A nanobody against Oligohymenophorea ATP11

The starting design is a 119-residue nanobody that rests all three CDR loops on a largely helical surface of the ATP11 protein from Oligohymenophorea. None of these binders was made or assayed, so every structure and outcome is a computed prediction.

Target sequence: MKLSLIERESRDNVVDIWMKYHNNRNENVAYAISKKEYQKLTDRVKQSPMFLMPVKKNENDGNHFMMIGQGQEKTFMYTFLEDFKNNQTNAQPYFVLTIFDELLDKKDIALVRGDIINYKIDKNQANMVLNYSLSSYLKDDLYNKFVYNFNHQTHEFSFDDFKSHFKLE

Starting nanobody: EVQLVESGGGLVQPGRSLTLSCAASGFTIFNRHLGWYRQAPGKQRELVAAINIIDTYYADSVKGRFTISRDNAKNSIYLQMNSLRPEDTALYYCARLVSRSDGYTASVWGQGTQVTVSS

Folding the sequences together gives this model.
Amino acid sequence: MKLSLIERESRDNVVDIWMKYHNNRNENVAYAISKKEYQKLTDRVKQSPMFLMPVKKNENDGNHFMMIGQGQEKTFMYTFLEDFKNNQTNAQPYFVLTIFDELLDKKDIALVRGDIINYKIDKNQANMVLNYSLSSYLKDDLYNKFVYNFNHQTHEFSFDDFKSHFKLE
Amino acid sequence: EVQLVESGGGLVQPGRSLTLSCAASGFTIFNRHLGWYRQAPGKQRELVAAINIIDTYYADSVKGRFTISRDNAKNSIYLQMNSLRPEDTALYYCARLVSRSDGYTASVWGQGTQVTVSS
């Protein structure tokens, strides 16, 4: 994507171009956040890099499997939880989120792309993972209960509350 | 062609309820930021409620009475307005929003639907 072409577009048009491009592709999902959201997200990832991520068959179905999400700077890597538990260093990612900040200062926008690896999740599941990842880090209540506690106060992490919130049963 | 079409306005008595609908075409509302504005006679247009995948926003004057929601399958958003008051009388607009660090900016507007709360 050429910076000069994007730079001439309004903020809304940049987001529209980004979303339309990735909506036409089966291997990607996309979003966009403001500079304020970007700063909150990156600060919280630095503070609390690890989080639990359920993957549902659909929004209305309790059937799921678990991934572990690991954020570093502007990247999130998602691995199957059982693979992670068995061999952390060799667990392969199923999904990767990347945050692009090239337009952050000029247009108050950071672009987000999710890449599906080895077809381990479908596009609907990838959109759910993207949505939950952002809301878990950006909504104060969810961050404190399910991300901060997972990293720093494990005894305060309630898996029952987690299951109820994500409608896993 | 990007469009937002509101419906559901009308004349209602104080204390009653009304549901506004906004159908989007030309884009998918999934992962987009949308909201409802209103403009009372002689007043500036104000943001009433907004929704994205992360959170919802409500103006203080409507908190607890109004609920914004969306249905991705119908590519639509809704505003449930309960306990309506005469001061809720306004032309209500659906808008596609851009979240900014200092607030929201509307980029696409609907035509509006009139809500009148009167005895």
């Amino acid at each position: 994507m050429k910076l000069s072409l994007i730079e001439r577009e309004s903020r809304d048009n940049v987001v529209d171009i980004w979303m339309k491009y990735h909506n036409n592709r089966n291997e990607n999902v996309a979003y966009a956040i403001s500079k304020k959201e970007y700063q909150k997200l990156t600060d919280r990832v630095k503070q609390s890099p690890m989080f639990l991520m359920p993957v549902k068959k659909n929004e209305n179905d309790g059937n799921h499997f678990m991934m572990i999400g690991q954020g570093q700077e502007k990247t999130f890597m998602y691995t199957f939880l059982e693979d992670f538990k068995n061999n952390q260093t060799n667990a392969q990612p199923y999904f990767v989120l990347t945050i692009f900040d090239e337009l952050l200062d000029k247009k108050d926008i950071a672009l987000v792309r999710g890449d599906i690896i080895n077809y381990k999740i479908d596009k609907n599941q990838a959109n759910m993972v993207l949505n939950y990842s952002l809301s878990s880090y950006l909504k104060d209540d969810l961050y404190n209960k399910f991300v901060y506690n997972f990293n720093h106060q494990t005894h305060e992490f309630s898996f029952d509350d987690f299951k109820s919130h994500f409608k896993l049963e | 062609e990007v469009q937002l079409v509101e419906s559901g306005g009308g004349l209602v008595q104080p204390g009653r309820s009304l549901t506004l609908s906004c159908a989007a075409s030309g884009f998918t509302i999934f992962n987009r930021h949308l909201g409802w504005y209103r403009q009372a006679p002689g007043k500036q247009r104000e943001l009433v409620a907004a929704i994205n995948i992360i959170d919802t926003y409500y103006a203080d004057s409507v908190k607890g009475r109004f609920t914004i929601s969306r249905d991705n399958a119908k590519n639509s958003i809704y505003l449930q307005m309960n306990s309506l008051r005469p001061e809720d009388t306004a032309l209500y607009y659906c808008a596609r929003l851009v979240s900014r660090s200092d607030g929201y900016t509307a980029s696409v507007w609907g035509q509006g639907t009139q809500v009148t709360v009167s005895s």

Residues are numbered sequentially along each chain, not by an antibody scheme. The binder's R32 and R96 face an acidic patch, target D12 and D16. Its I53 and I54 cover a more hydrophobic area around target Y31, L134 and L138, and its S101 hydrogen-bonds to target K36 and D108. Each variant is built from, and compared with, the best design so far, called the parent.

N31W/R32W changes CDR1, where N31 lies against target M19 and Y31, and R32 touches target M19 and forms a salt bridge with target D16. The variant is predicted to bind far worse and has no reliable placement. Added bulk and the missing charge could both contribute.

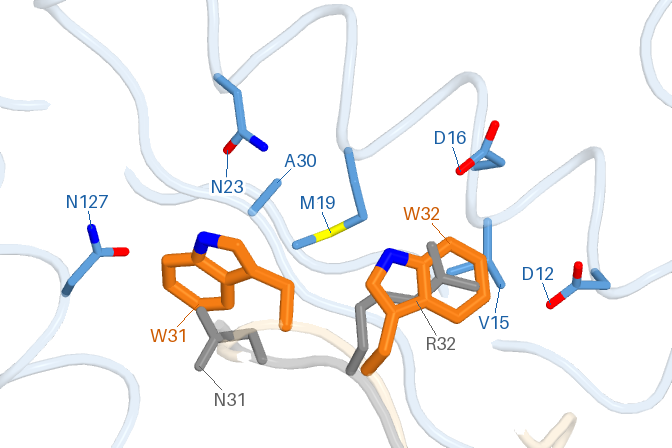
N31W/R32W near target D16, M19 and N127, with old side chains gray, new ones orange and target residues blue. These views use one predicted model apiece and draw its polar contacts as dashes; the description keeps to bonds found in a majority of the models.

S99R/S101R replaces two CDR3 serines. The backbone of S99 hydrogen-bonds to target R11, while S101 bonds to target K36 and D108. The pair is predicted to weaken binding greatly, leaving the pose uncertain. Arginine may not fit where the small S101 sits.

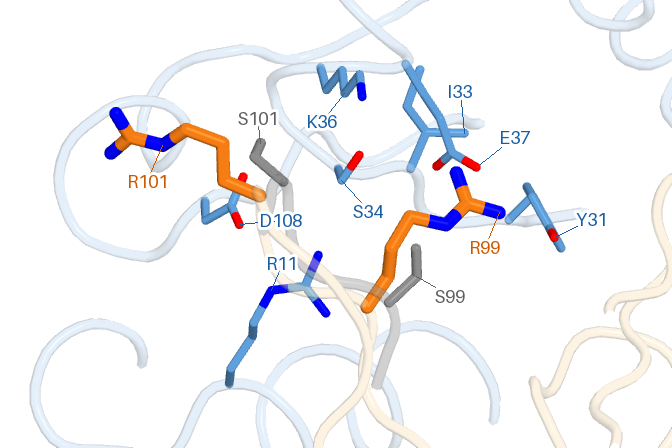
S99R/S101R near target R11, K36, E37 and D108.

D55N/S107D alters D55, which rests on target K139, and S107, which hydrogen-bonds to target D12. This is a much poorer predicted binder, with no settled pose. An aspartate at 107 would plausibly repel target D12.

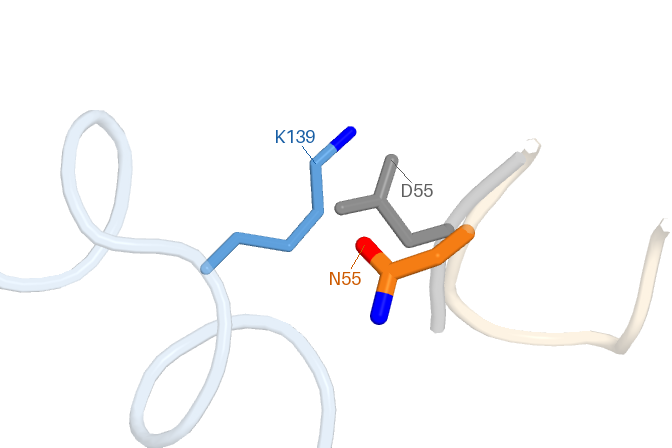
D55N beside target K139.

D55Q/S101Y changes the neighbor of target K139 and the serine bonded to target K36 and D108. It is predicted to be very damaging. No dependable complex emerges, but a tyrosine ring probably cannot reproduce serine's close hydrogen bonds.

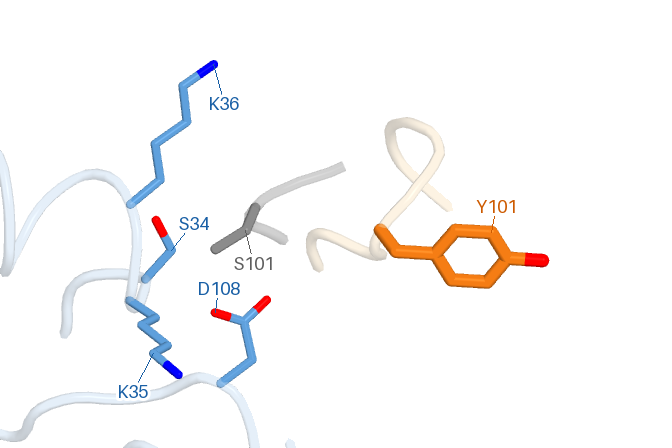
S101Y near target K36 and D108.

In R96N/R100H, the first arginine forms salt bridges with target D12 and D16, whereas the second only grazes target S34 and D108. The variant badly underperforms in silico, and its position is unresolved. Losing R96's charge pairing is the likelier cause.

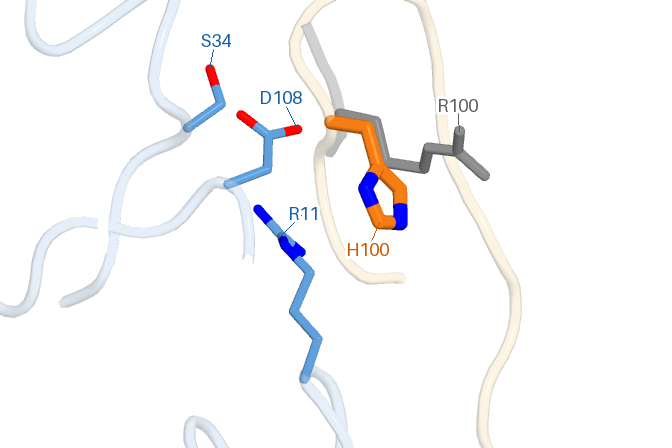
R100H near target R11, S34 and D108.

N31W/R32F returns to the CDR1 residues that meet target D16, M19 and Y31. Predicted binding is far weaker, without a trustworthy pose. Phenylalanine cannot supply a salt bridge any more than tryptophan can, although the shared N31W could also explain both results.

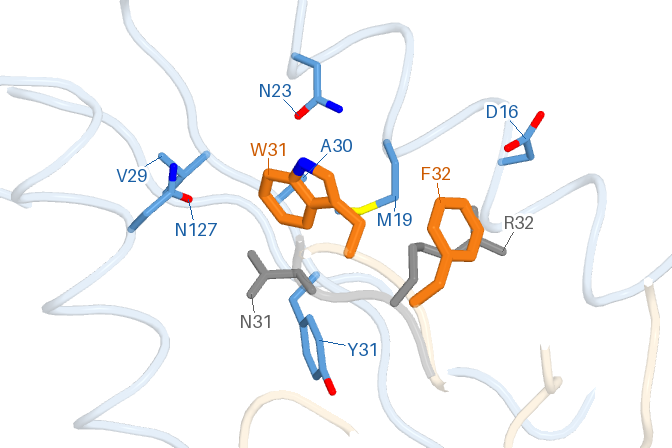
N31W/R32F near target D16, M19 and Y31.

I54Y/S99L enlarges I54, which lies on target L134 and L138, and S99, whose backbone bonds to target R11. The pair is predicted to be tolerated, with no real change, and the parent stays. Y54 keeps its leucine contacts, reaches target S135 and K139, and hydrogen-bonds to target E37. L99 retains the backbone bond and also touches target E37. Both sites seem to have room, but the extra contacts bring no evident gain.

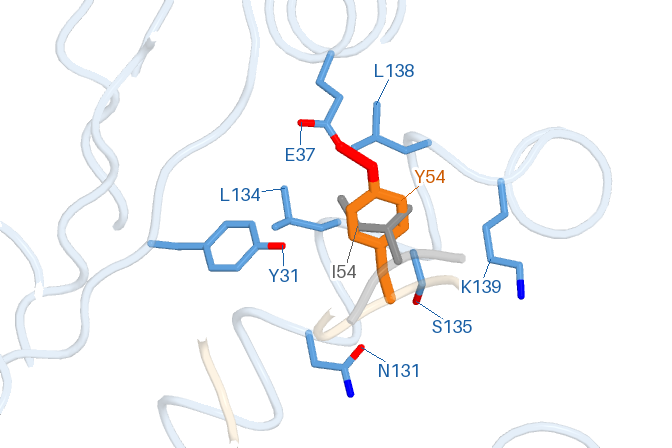
I54Y among target E37, L134, L138 and K139.

I53Y/D55Q changes I53, seated against target Y31 and N131, and D55, next to target K139. The result is a far poorer predicted binder whose orientation is unclear. Position 53 may be too tight for a ring, though D55Q could be responsible instead.

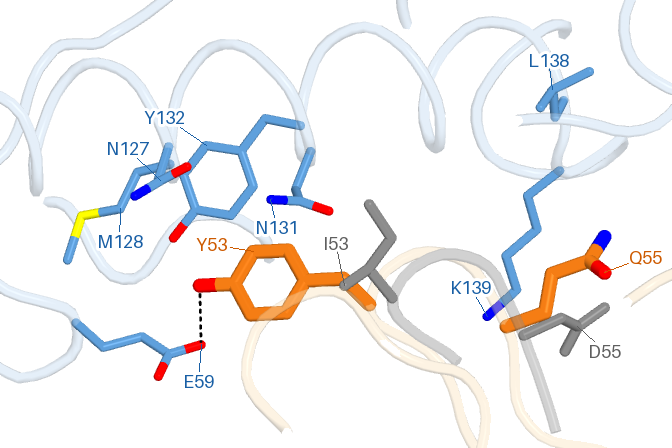
I53Y/D55Q near target N131, L138 and K139.

R100Y/S107A replaces the arginine that brushes target S34 and D108 and the serine hydrogen-bonded to target D12. It is predicted to strengthen binding and becomes the parent. Y100 lies against target R11 and D108, while A107 still touches target D12 without the hydrogen bond. Tyrosine may offer better packing while removing a positive charge near target R11, but the two replacements cannot be separated.

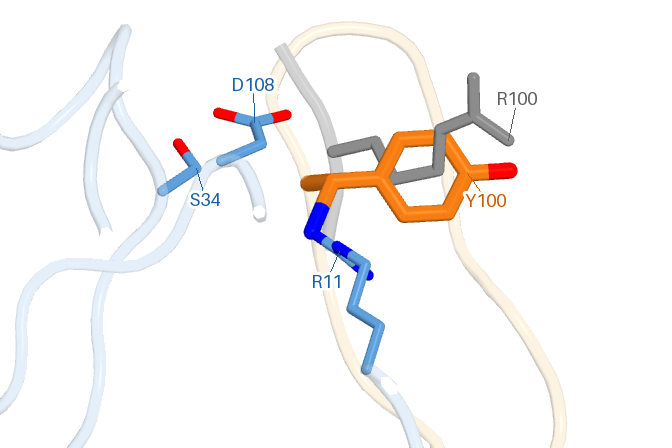
R100Y near target R11, S34 and D108.

I53Y/S101R enlarges the isoleucine on target Y31 and N131 and the serine bonded to target K36 and D108. It is predicted to bind much worse than the new parent, with no convincing pose. Crowding at either site would fit the earlier results.

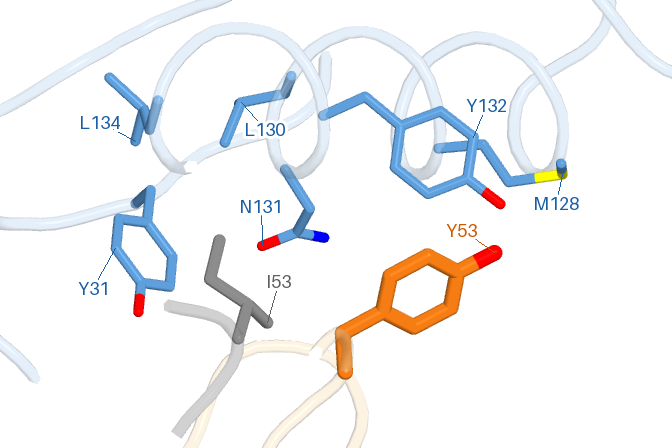
I53Y near target Y31, N131 and L134.

N52V/D55Y alters two CDR2 residues that only skim target Y31 and K139, respectively. It is predicted to be severely damaging, and the binder cannot be placed reliably. Such light contacts do not explain the loss.

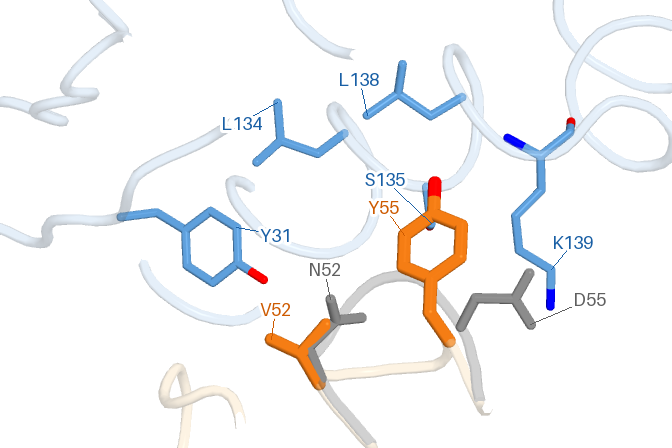
N52V/D55Y near target Y31, L138 and K139.

D55H/S99F puts rings at D55, in marginal contact with target K139, and S99, backbone-bonded to target R11. It underperforms heavily in silico and yields no clear pose. Since position 99 has accepted leucine, suspicion leans toward losing D55, whose charge may complement target K139.

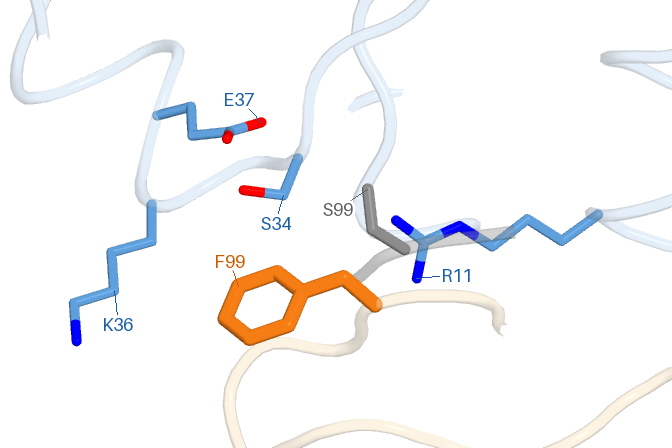
S99F near target R11, K36 and E37.

I54Q/A107V changes the residues resting on target L138 and D12, respectively. The replacements are predicted to weaken binding sharply, leaving the new contacts unknown. Glutamine may suit the leucine surface poorly, or branched valine may crowd target D12.

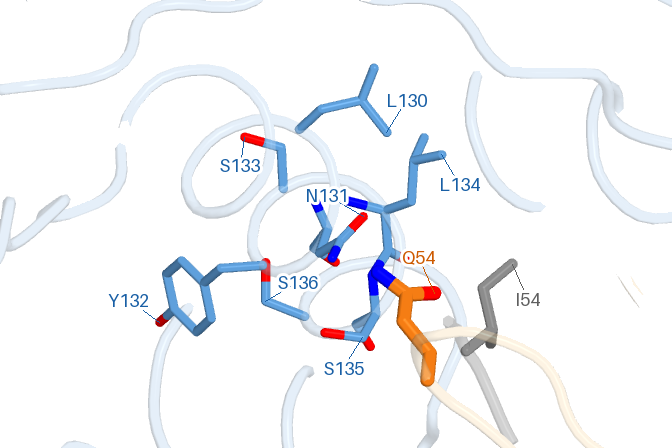
I54Q near target N131, L134 and S135.

Y57D/S99R replaces Y57, which has no consistent target contact, and S99, with its backbone bond to target R11. This variant is a better predicted binder, and both replacements carry forward. R99 trades that bond for a salt bridge with target E37, while D57 still makes no lasting contact. Elsewhere, binder H33 now meets target Y31, and binder T105 hydrogen-bonds to target D12. The salt bridge is the most visible explanation, although Y57D may contribute. In hindsight, S101R was probably the problem in S99R/S101R.

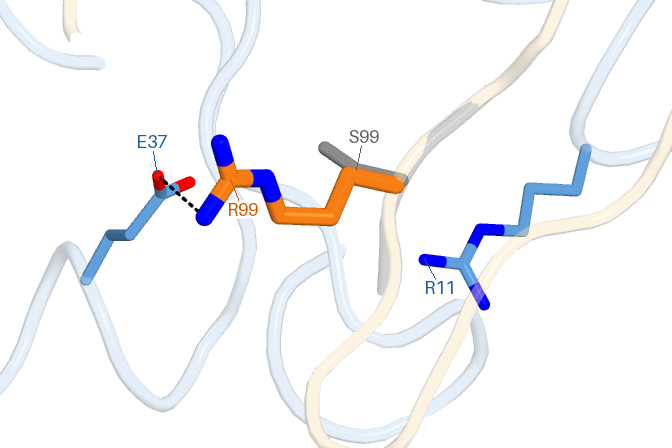
S99R near target R11 and E37.

R96G/A107V changes R96, now paired with target D16, and A107, against target D12. Binding is predicted to be far worse, and no definite pose results. Glycine gives up the salt bridge and may loosen CDR3, while valine again might be too bulky.

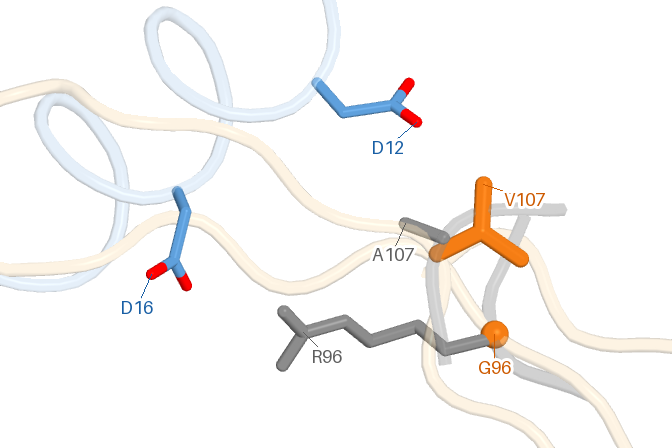
R96G/A107V near target D12 and D16.

I54V/S101T trims a carbon from I54, now on target Y31 and L134, and adds one to S101, bonded to target K36 and D108. The variant is a much poorer predicted binder. V54 touches target L134 and L138, and T101 keeps serine's hydrogen bonds while pressing on target K36. However, the bonds from binder N31 to target N127 and binder T105 to target D12 disappear, as does the like-charge approach of binder D102 to target D108. Small changes in shape may be shifting the wider interface.

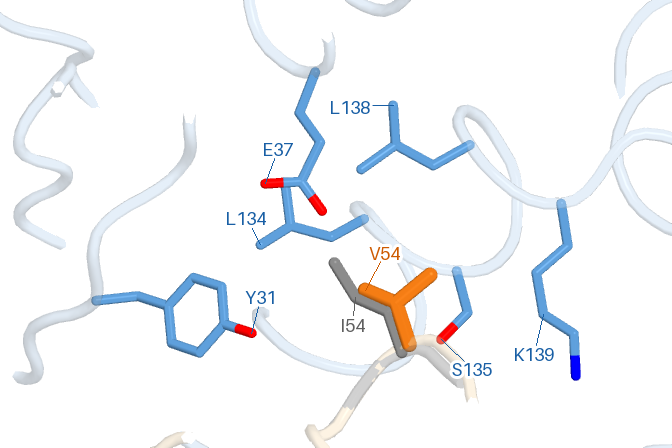
I54V near target Y31, L134 and L138.

F30R/A107S replaces the phenylalanine on target N127 and restores serine where alanine touches target D12. It outperforms the parent in silico and is kept. R30 and S107 touch those same partners, without serine's original hydrogen bond. Binder T28 gains contact with target N23, and binder N31 loses contact with target M19. Arginine may suit the polar surroundings better, but the contacts do not clearly explain the gain.

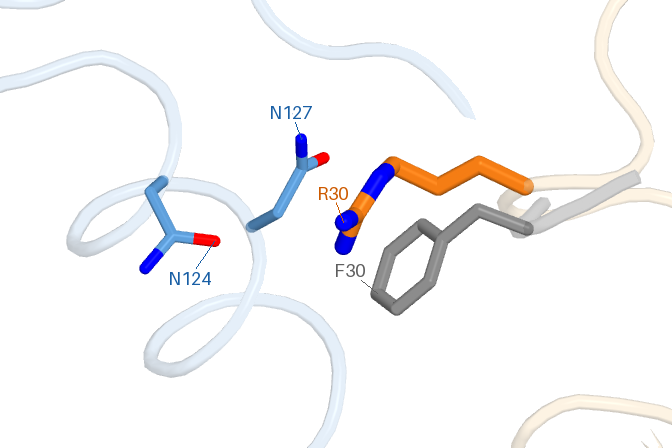
F30R near target N124 and N127.

This variant is the best overall and is predicted to bind far better than the starting design, with a confidently modelled interface. Because position 107 has reverted, its net replacements are F30R/Y57D/S99R/R100Y.

Final nanobody: EVQLVESGGGLVQPGRSLTLSCAASGFTIRNRHLGWYRQAPGKQRELVAAINIIDTDYADSVKGRFTISRDNAKNSIYLQMNSLRPEDTALYYCARLVRYSDGYTASVWGQGTQVTVSS

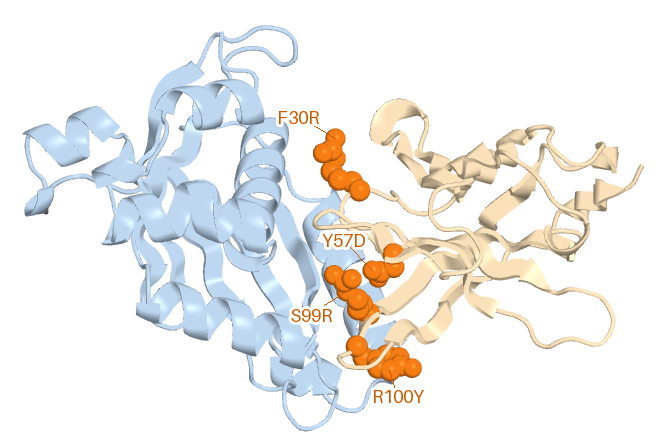
The final complex, with the target pale blue, the binder pale orange and the side chains that differ from the start as orange spheres.

For this target, the predictions favor a binder that meets acidic residues with arginines: R32 and R96 at target D16, and R99 at target E37. They favor a small hydrogen-bonding serine at 101, against target K36 and D108, with an aromatic Y100 alongside on target R11. In CDR2 they favor hydrophobic packing, with I53 on target Y31 and N131, and isoleucine or possibly tyrosine at 54 on target L134 and L138. Polar R30 and N31 suit the area around target N127, and position 107 accepts serine or alanine beside target D12.

The predictions argue against large aromatics at binder positions 31 and 32, tyrosine at 53, removing R96, and anything larger than serine at 101 or 107. They also favor keeping D55, since every variant replacing it fares much worse despite its light contact. All replacements came in pairs, so each single-position preference remains an inference.